The target is an HTH merR-type domain-containing protein from Enterococcus.

Target sequence: MSHLFRKLVDNENLLVGISELSQMCDISPRQLRYWEQKGFIQSVPQEENAPRKYRLPTVVKVEMIKTFLDEGFTLAKAVEKADKKIKTAHHIRKVFSGVLQNLEVINERFTIISLGPVDDEGKILHIIHDEETERLQYEVLPANQTIDFKKFKQCTSKQAE

Starting binder sequence: MKKLTKKQKKNLKKLRELLDLALIEVALYNPDTYDIVARLFKKFAVYAASNDKVYDEVVKTFQ

In silico complex, binder last:
Amino acid sequence: MSHLFRKLVDNENLLVGISELSQMCDISPRQLRYWEQKGFIQSVPQEENAPRKYRLPTVVKVEMIKTFLDEGFTLAKAVEKADKKIKTAHHIRKVFSGVLQNLEVINERFTIISLGPVDDEGKILHIIHDEETERLQYEVLPANQTIDFKKFKQCTSKQAE
Amino acid sequence: MKKLTKKQKKNLKKLRELLDLALIEVALYNPDTYDIVARLFKKFAVYAASNDKVYDEVVKTFQ
């Protein structure tokens, strides 16, 4: 259920040919071959005379590079920016893998994000955002203790207008 | 512009639904790339709808 994007990008059987990649991202096949020659992107290792094929993460990188080129960056800078975004996304996922325990939205007003463990006793940090007041509250509770949602549900607005 | 068959249009609708689920993860973990990935996924969905092998592989990923 979770990690659907990761499962999709990790599927080694999802392949896109060079012609289709060129059409999707509006980068000529000649430019794609040049980018590969420079080491900016990689095709799948191929059988002799087989057409070039690309895995989905590479297709996403090509789209990122194209986006930065359209913003006016040089090719070298566009590749650098794409690589940085890819690395940042990987680090963010690595940091939050296994840390995010729960996310709940109550009465379309309260968002509760549960992170942990935050100590050796396995306590969980709960971040509570109230959409109407825009206030954040923080509670650290044992893993087997739930937030008392009654105080949050009772605060749900029946405000007119 | 390539005209899709009736079957391919049905597959395109299903692919858009599945890829939208994957975009939730992008929105949560890296919202600054969301627009780029969403734009790519619209194009990829058309490609996958017109290629039965790719279509089947995407559907299998979500099972």

Every structure and binding outcome here is a prediction drawn from a modeled interface, not a measurement.

The first variant applies E25M, F41M and K43N to the starting binder, the initial baseline. In helix 1, Glu25 hydrogen-bonds to the backbone of target Leu4, Phe5 and Arg6 and pairs with Arg93. In helix 2, Phe41 lies against target Phe5 and Leu8, while Lys43 bonds to the target's Met24 backbone and Glu63. The predicted verdict is a large loss. The binder cannot be placed reliably, so no edit can be singled out, although removing two polar anchors is a plausible cause.

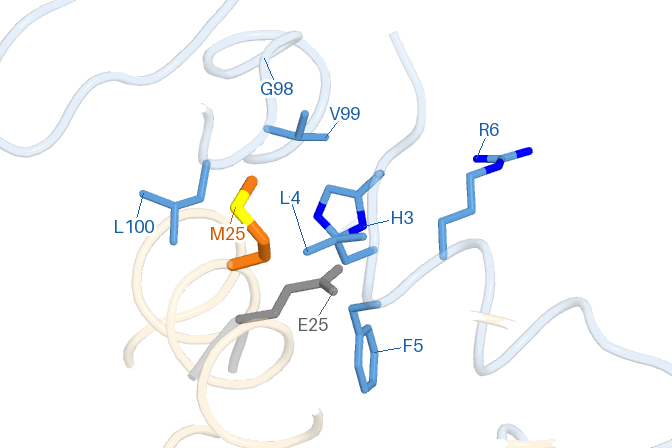
Edit E25M near target His3, Leu4, Phe5 and Arg6, with the old side chain gray, the new one orange and target residues blue. Here and below, any dashes link polar atoms that lie close in one sampled model; the text goes by what most predictions agree on, which may be fewer bonds.

The next variant combines K2P, at a loop position without steady target contact, and V37I, where a helix 2 valine touches target Phe5. The pair is predicted to be favorable and enters the baseline. Pro2 makes no lasting contact either, while Ile37 keeps target Phe5 and also reaches Val60. Its extra carbon probably fills a hydrophobic gap, though the proline may contribute.

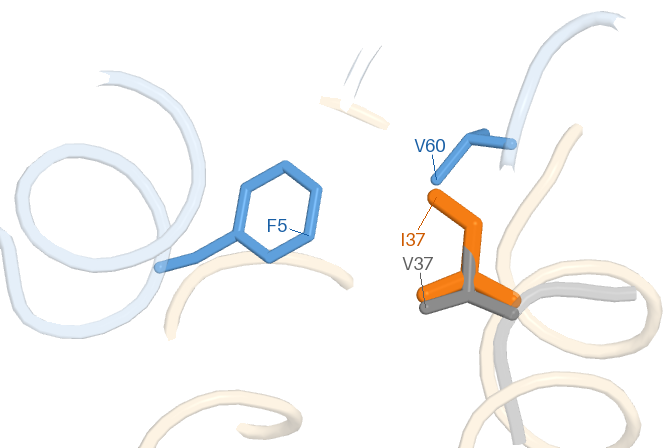
Edit V37I with target Phe5 and Val60.

Y29S, K43L and Y47F follow. Tyr29 in helix 1 rests on target Arg93, Phe96 and Leu100, and Lys43 pairs with target Glu63. Tyr47 in helix 2 covers target Val16, Glu20 and Met24 and hydrogen-bonds to the Leu15 backbone. Predicted binding is far worse than that of the baseline, which stands. No dependable geometry emerges; losing both an aromatic surface and a salt bridge may be responsible.

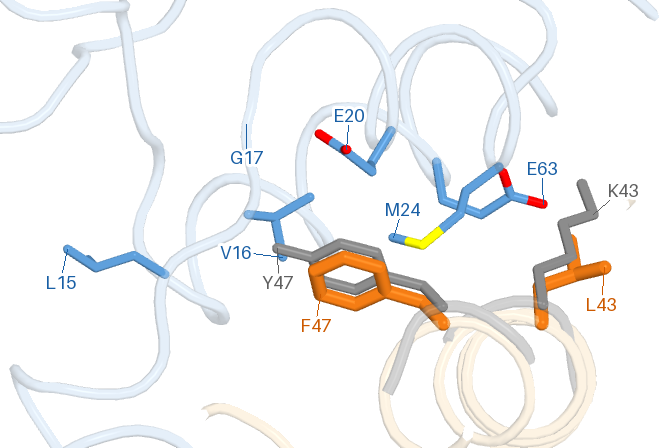
Edits Y47F and K43L near target Leu15, Val16, Glu20, Met24 and Glu63.

A22R changes a helix 1 alanine nestled against target Leu4 and Phe5. Alongside it, E57D shortens a helix 3 glutamate that hydrogen-bonds to target Asn11 and Asn13 and touches Leu14. With these edits, affinity is expected to fall sharply, and neither is kept. The binder's position is uncertain. Arginine may be too bulky for the alanine's space, and aspartate too short to reach the asparagines.

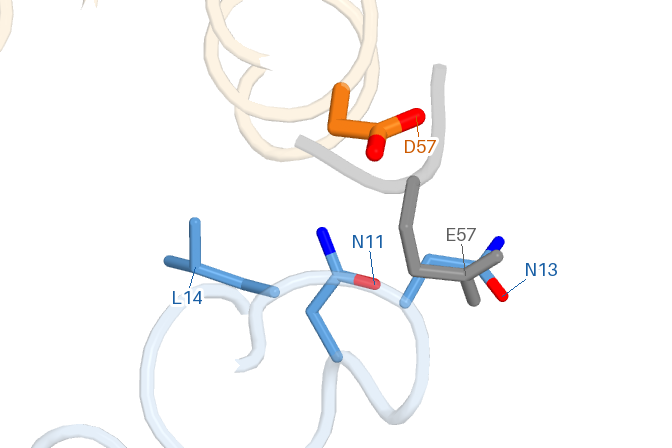
Edit E57D with target Asn11, Asn13 and Leu14.

E57K reverses the charge of that glutamate, while L21Y replaces a helix 1 leucine lying against target Met1 and Leu4. The computed verdict is a loss, and the baseline stays. Tyr21 only grazes target Leu4. Lys57 remains against target Asn13 and Leu14 and bonds to the Asn13 backbone, but gives up Asn11. Either the thinner packing or the altered hydrogen bonding could account for the decline.

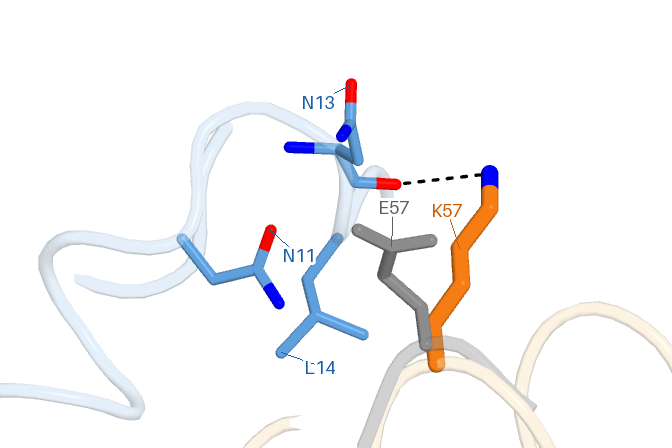
Edit E57K beside target Asn11, Asn13 and Leu14.

L21W and K43W put tryptophan in place of the same leucine and of the lysine that links target Met24 and Glu63. Against this target, the pair is modeled as strongly unfavorable and is dropped. Trp21 scarcely meets target Leu4. Trp43 spreads over target Val16, Glu20 and Met24 but makes neither of lysine's polar bonds, and binder Thr33 and Ile36 lose target Lys85 and Thr67, respectively. Bulk appears to be a poor substitute for a well-placed charge.

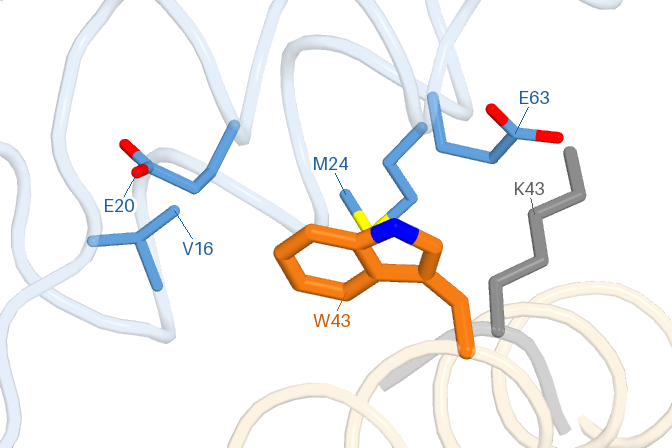
Edit K43W among target Val16, Glu20, Met24 and Glu63.

Y29W enlarges the ring facing target Arg93, Phe96 and Leu100, and I37S changes the isoleucine touching target Phe5 and Val60. Binding is predicted to be far weaker than the baseline's, so both are discarded. Trp29 retains target Phe96 and Leu100, whereas Ser37 merely brushes target Val60, and contacts with target Arg6, Thr67 and Lys85 are lost elsewhere. A small polar serine probably leaves a hydrophobic space unfilled, though the tryptophan's share is unresolved.

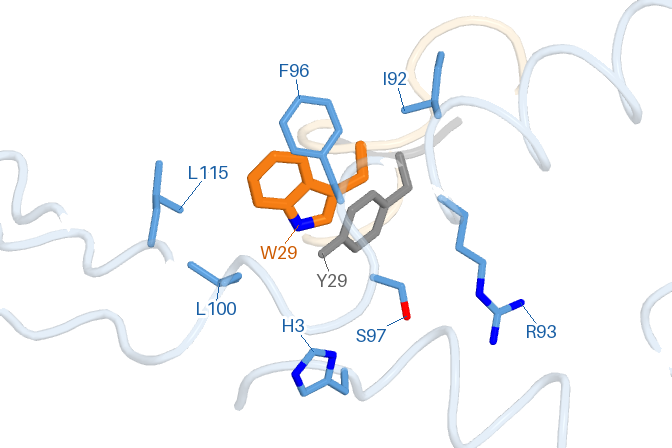
Edit Y29W near target Ile92, Arg93, Phe96 and Leu100.

L19I alters a helix 1 leucine at the fringe of target Leu8, and F62D replaces a helix 3 ring covering target Leu4 and Leu8. Predicted affinity drops steeply, leaving the baseline unchanged. Ile19 has no persistent partner and Asp62 hardly reaches target Leu4, although binder Phe41 gains target Leu56. The likeliest cost is offering a carboxylate to leucines that previously met a nonpolar ring.

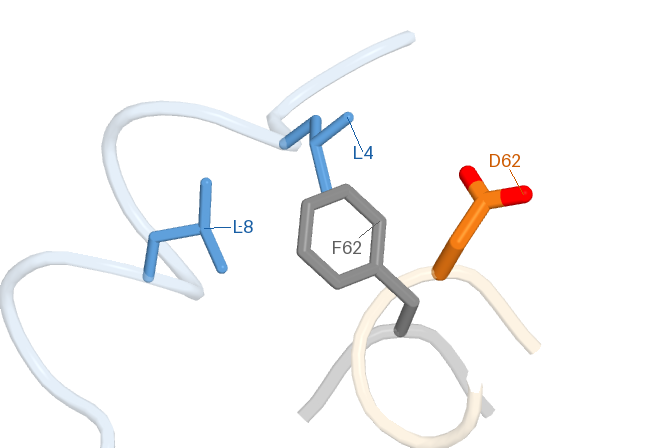
Edit F62D with target Leu4 and Leu8.

L28I, Y47M and S50A come together. Leu28 in helix 1 touches target Leu100 and Leu103. In helix 2, Tyr47 covers target Val16, Glu20 and Met24 and bonds to the Leu15 backbone, while Ser50 has no regular target partner. The predicted verdict is a gain, and all three are carried forward. Ile28 and Met47 preserve their predecessors' packing partners, and Ala50 stays out of steady contact. Binder Phe44 gains target Leu14, while hydrogen bonds to target Leu15 and Asn13 disappear. Flexible methionine may fit the patch better, or alanine may stabilize the helix; the contacts do not settle it.

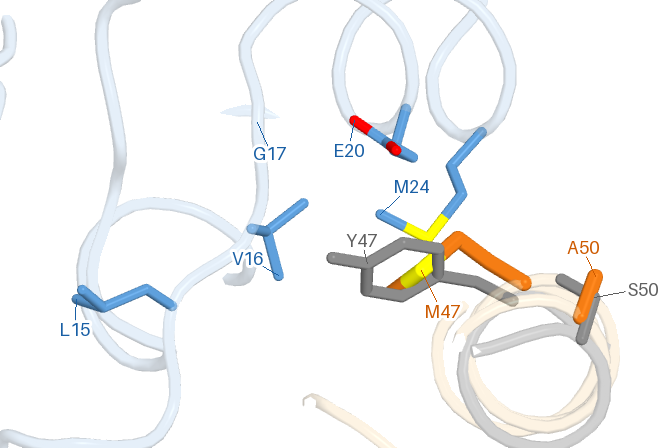
Edits Y47M and S50A, with target Leu15, Val16, Glu20 and Met24.

E25Q neutralizes the glutamate that holds the target backbone from His3 to Arg6 and pairs with Arg93, while E57D shortens the one bonded to target Asn11. The combination is computed to be highly unfavorable and is set aside. Gln25 bonds to the backbone of target Ser2, Leu4 and Phe5 but loses Arg6 and Arg93, and Asp57 makes only glancing contacts. Backbone NH groups at the start of a helix generally suit a carboxylate, which may explain part of the loss; aspartate's shorter reach may add to it.

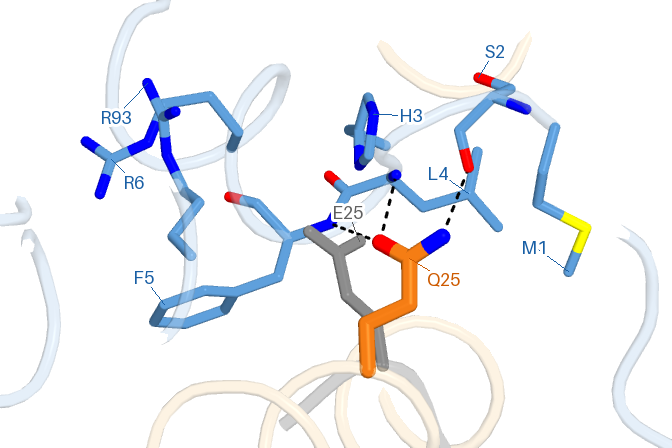
Edit E25Q near target Met1 through Arg6, and Arg93.

Y29S and M47G trim the side chains lying on two target patches: Arg93, Phe96 and Leu100 for the tyrosine, and Val16, Glu20 and Met24 for the methionine. Modeled binding falls far below that of the baseline, which is retained. Ser29 only skims target Ile92 and Arg93, and Gly47 holds no stable contact. Less nonpolar surface is presumably buried, and glycine may also loosen helix 2.

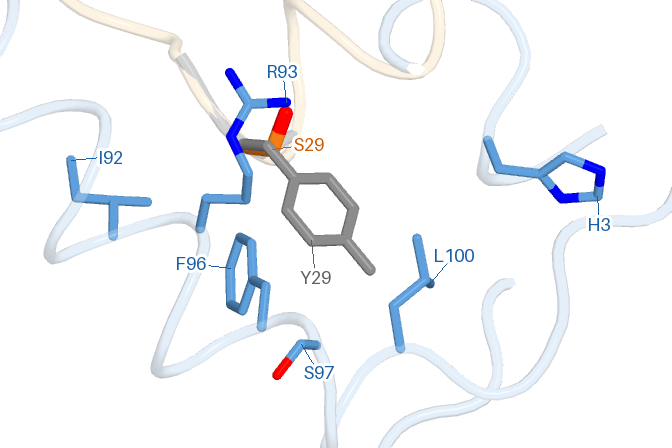
Edit Y29S with target Ile92, Arg93, Phe96 and Leu100.

N30V changes a loop residue in light contact with target Ala89, and L40Q changes a helix 2 leucine seated against target Val59, Val60 and Glu63. Affinity is expected to decrease greatly, so neither edit is adopted. Val30 settles against target Ala89, and Gln40 hydrogen-bonds to target Glu63 but leaves Val60. Contacts with target Arg6, Leu14 and Thr67 also lapse elsewhere. The new hydrogen bond probably cannot repay the cost of placing an amide in a largely hydrophobic site.

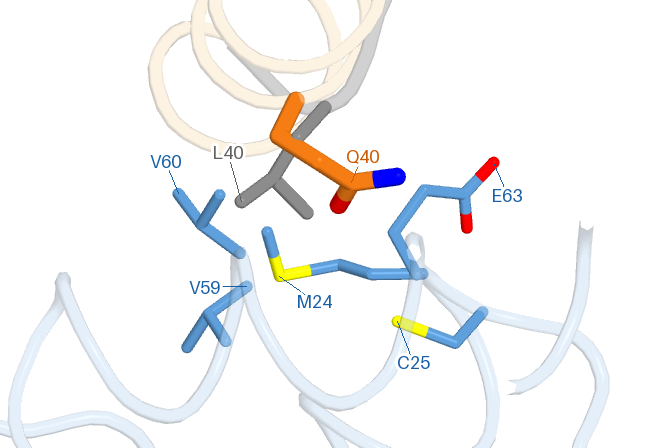
Edit L40Q near target Val59, Val60 and Glu63.

K43H replaces the lysine bonded to target Met24 and Glu63. With it, T61N replaces a helix 3 threonine that touches target Lys7 and Leu8 and hydrogen-bonds to Asn11. The predicted verdict is a heavy loss, and the baseline holds. The modeled arrangement is too uncertain to interpret. Histidine, shorter and mostly neutral, is unlikely to preserve the salt bridge, and asparagine lacks threonine's methyl group.

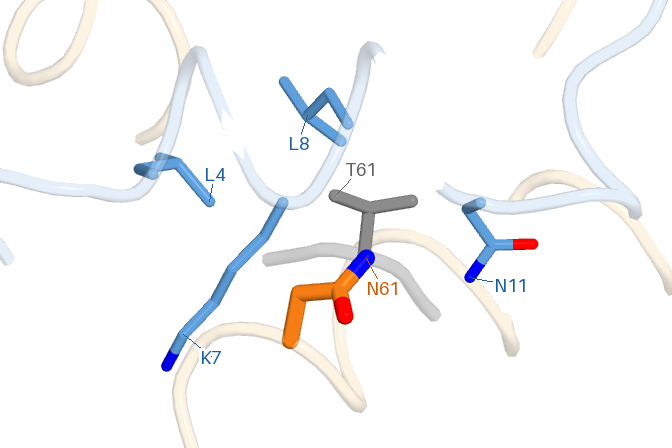
Edit T61N with target Leu4, Lys7, Leu8 and Asn11.

F41Y and F44Y add hydroxyls to helix 2 rings, the first facing target Phe5 and the second target Leu14, Met24 and Leu56. In the same variant, V58G removes a helix 3 side chain touching target Leu14. The set is predicted to be very unfavorable and is not kept. No trustworthy complex is available to explain this, but buried hydroxyls, a cavity and a weakened helix are all candidates.

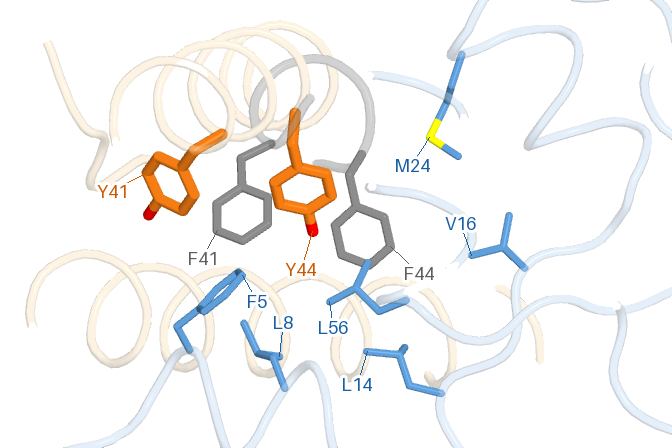
Edits F44Y and F41Y laid onto the baseline's pose, with target Phe5, Leu8, Leu14, Met24 and Leu56.

L12R changes a helix 1 residue with no sustained target contact, and K43R changes the lysine joining the target's Met24 backbone to Glu63. Predicted binding is better than that of the baseline, which this variant replaces. Arg12 likewise finds no steady partner, while Arg43 retains the lysine's interactions. Binder Met1 and Asn51 gain target Gln23 and Glu20, respectively, while contacts with target Arg93 and Leu103 are lost, including binder Glu25's salt bridge. Arginine keeps the positive charge that the other replacements at position 43 lacked and may bridge its partners more comfortably, but its effect is not isolated from that of L12R.

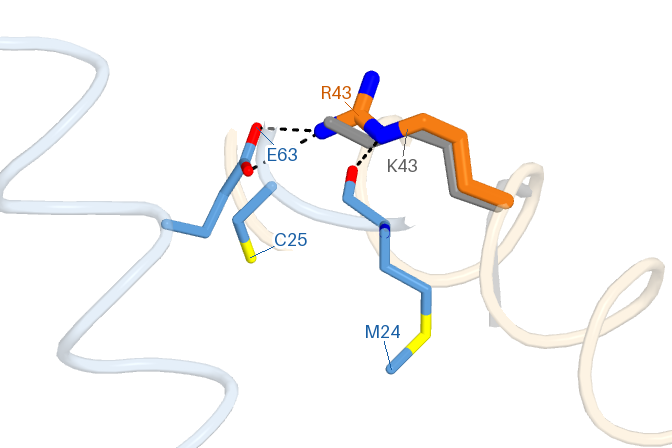
Edit K43R with target Met24, Cys25 and Glu63.

N30A shrinks the loop residue that grazes target Ala89, and T61V exchanges a hydroxyl for a methyl beside target Lys7, Leu8 and Asn11. Affinity is expected to stay about the same, and the baseline is kept. Ala30 has no consistent contact. Val61 keeps target Lys7 and Leu8 but loses the bond to Asn11, which now bonds to the backbone of binder Glu57. This suggests that threonine's hydrogen bond is replaceable when its shape is preserved.

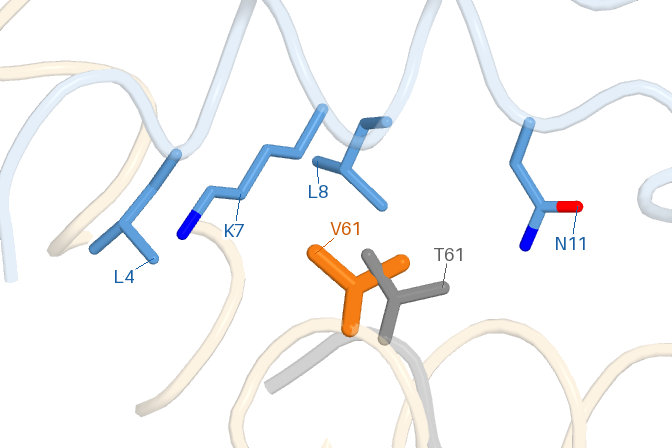
Edit T61V beside target Leu4, Lys7, Leu8 and Asn11.

The best design overall carries K2P, L12R, L28I, V37I, K43R, Y47M and S50A, and it is predicted to bind far better than the start, with a confidently modeled interface.

Final sequence: MPKLTKKQKKNRKKLRELLDLALIEVAIYNPDTYDIIARLFKRFAVMAAANDKVYDEVVKTFQ

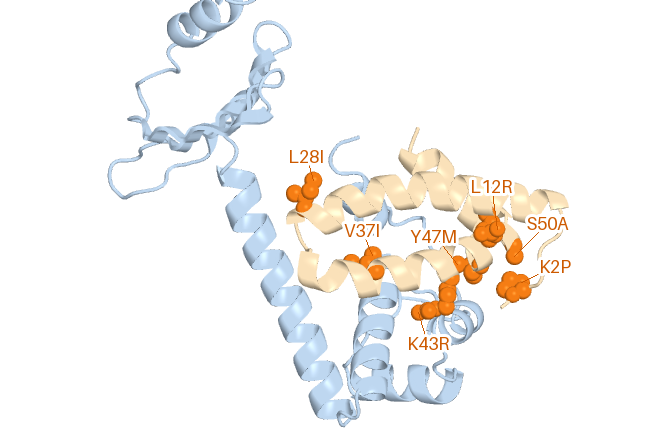
The whole final complex, with the target pale blue, the binder pale orange and side chains that differ from the start as orange spheres.

The predictions favor a closely fitted hydrophobic center. Binder Ala22, Val26, Ile37 and Phe41 surround target Phe5, while binder Ile36, Ile37 and Leu40 line the target helix running through Val60 and Met64. Farther out, they favor substantial nonpolar surface on the binder: Tyr29 against target Phe96, Phe44 and Met47 around target Met24, and Phe62 over target Leu4 and Leu8.

The favored polar anchors on the binder are glutamate at 25 for the target's His3 to Arg6 backbone, glutamate at 57 for target Asn11, and a long positive side chain at 43 for target Glu63 and the Met24 backbone. Binder Asp32 and Arg39 add salt bridges to target Lys85 and Glu63, though no variant tests them. Position 61 accepts either threonine or valine.

Because every variant combines edits, the cautions are inferences. The predictions argue against putting polar groups into the hydrophobic contacts, cutting packing residues down to serine or glycine, adding bulk at binder positions 21 and 22, and stripping the anchors of their charge or reach.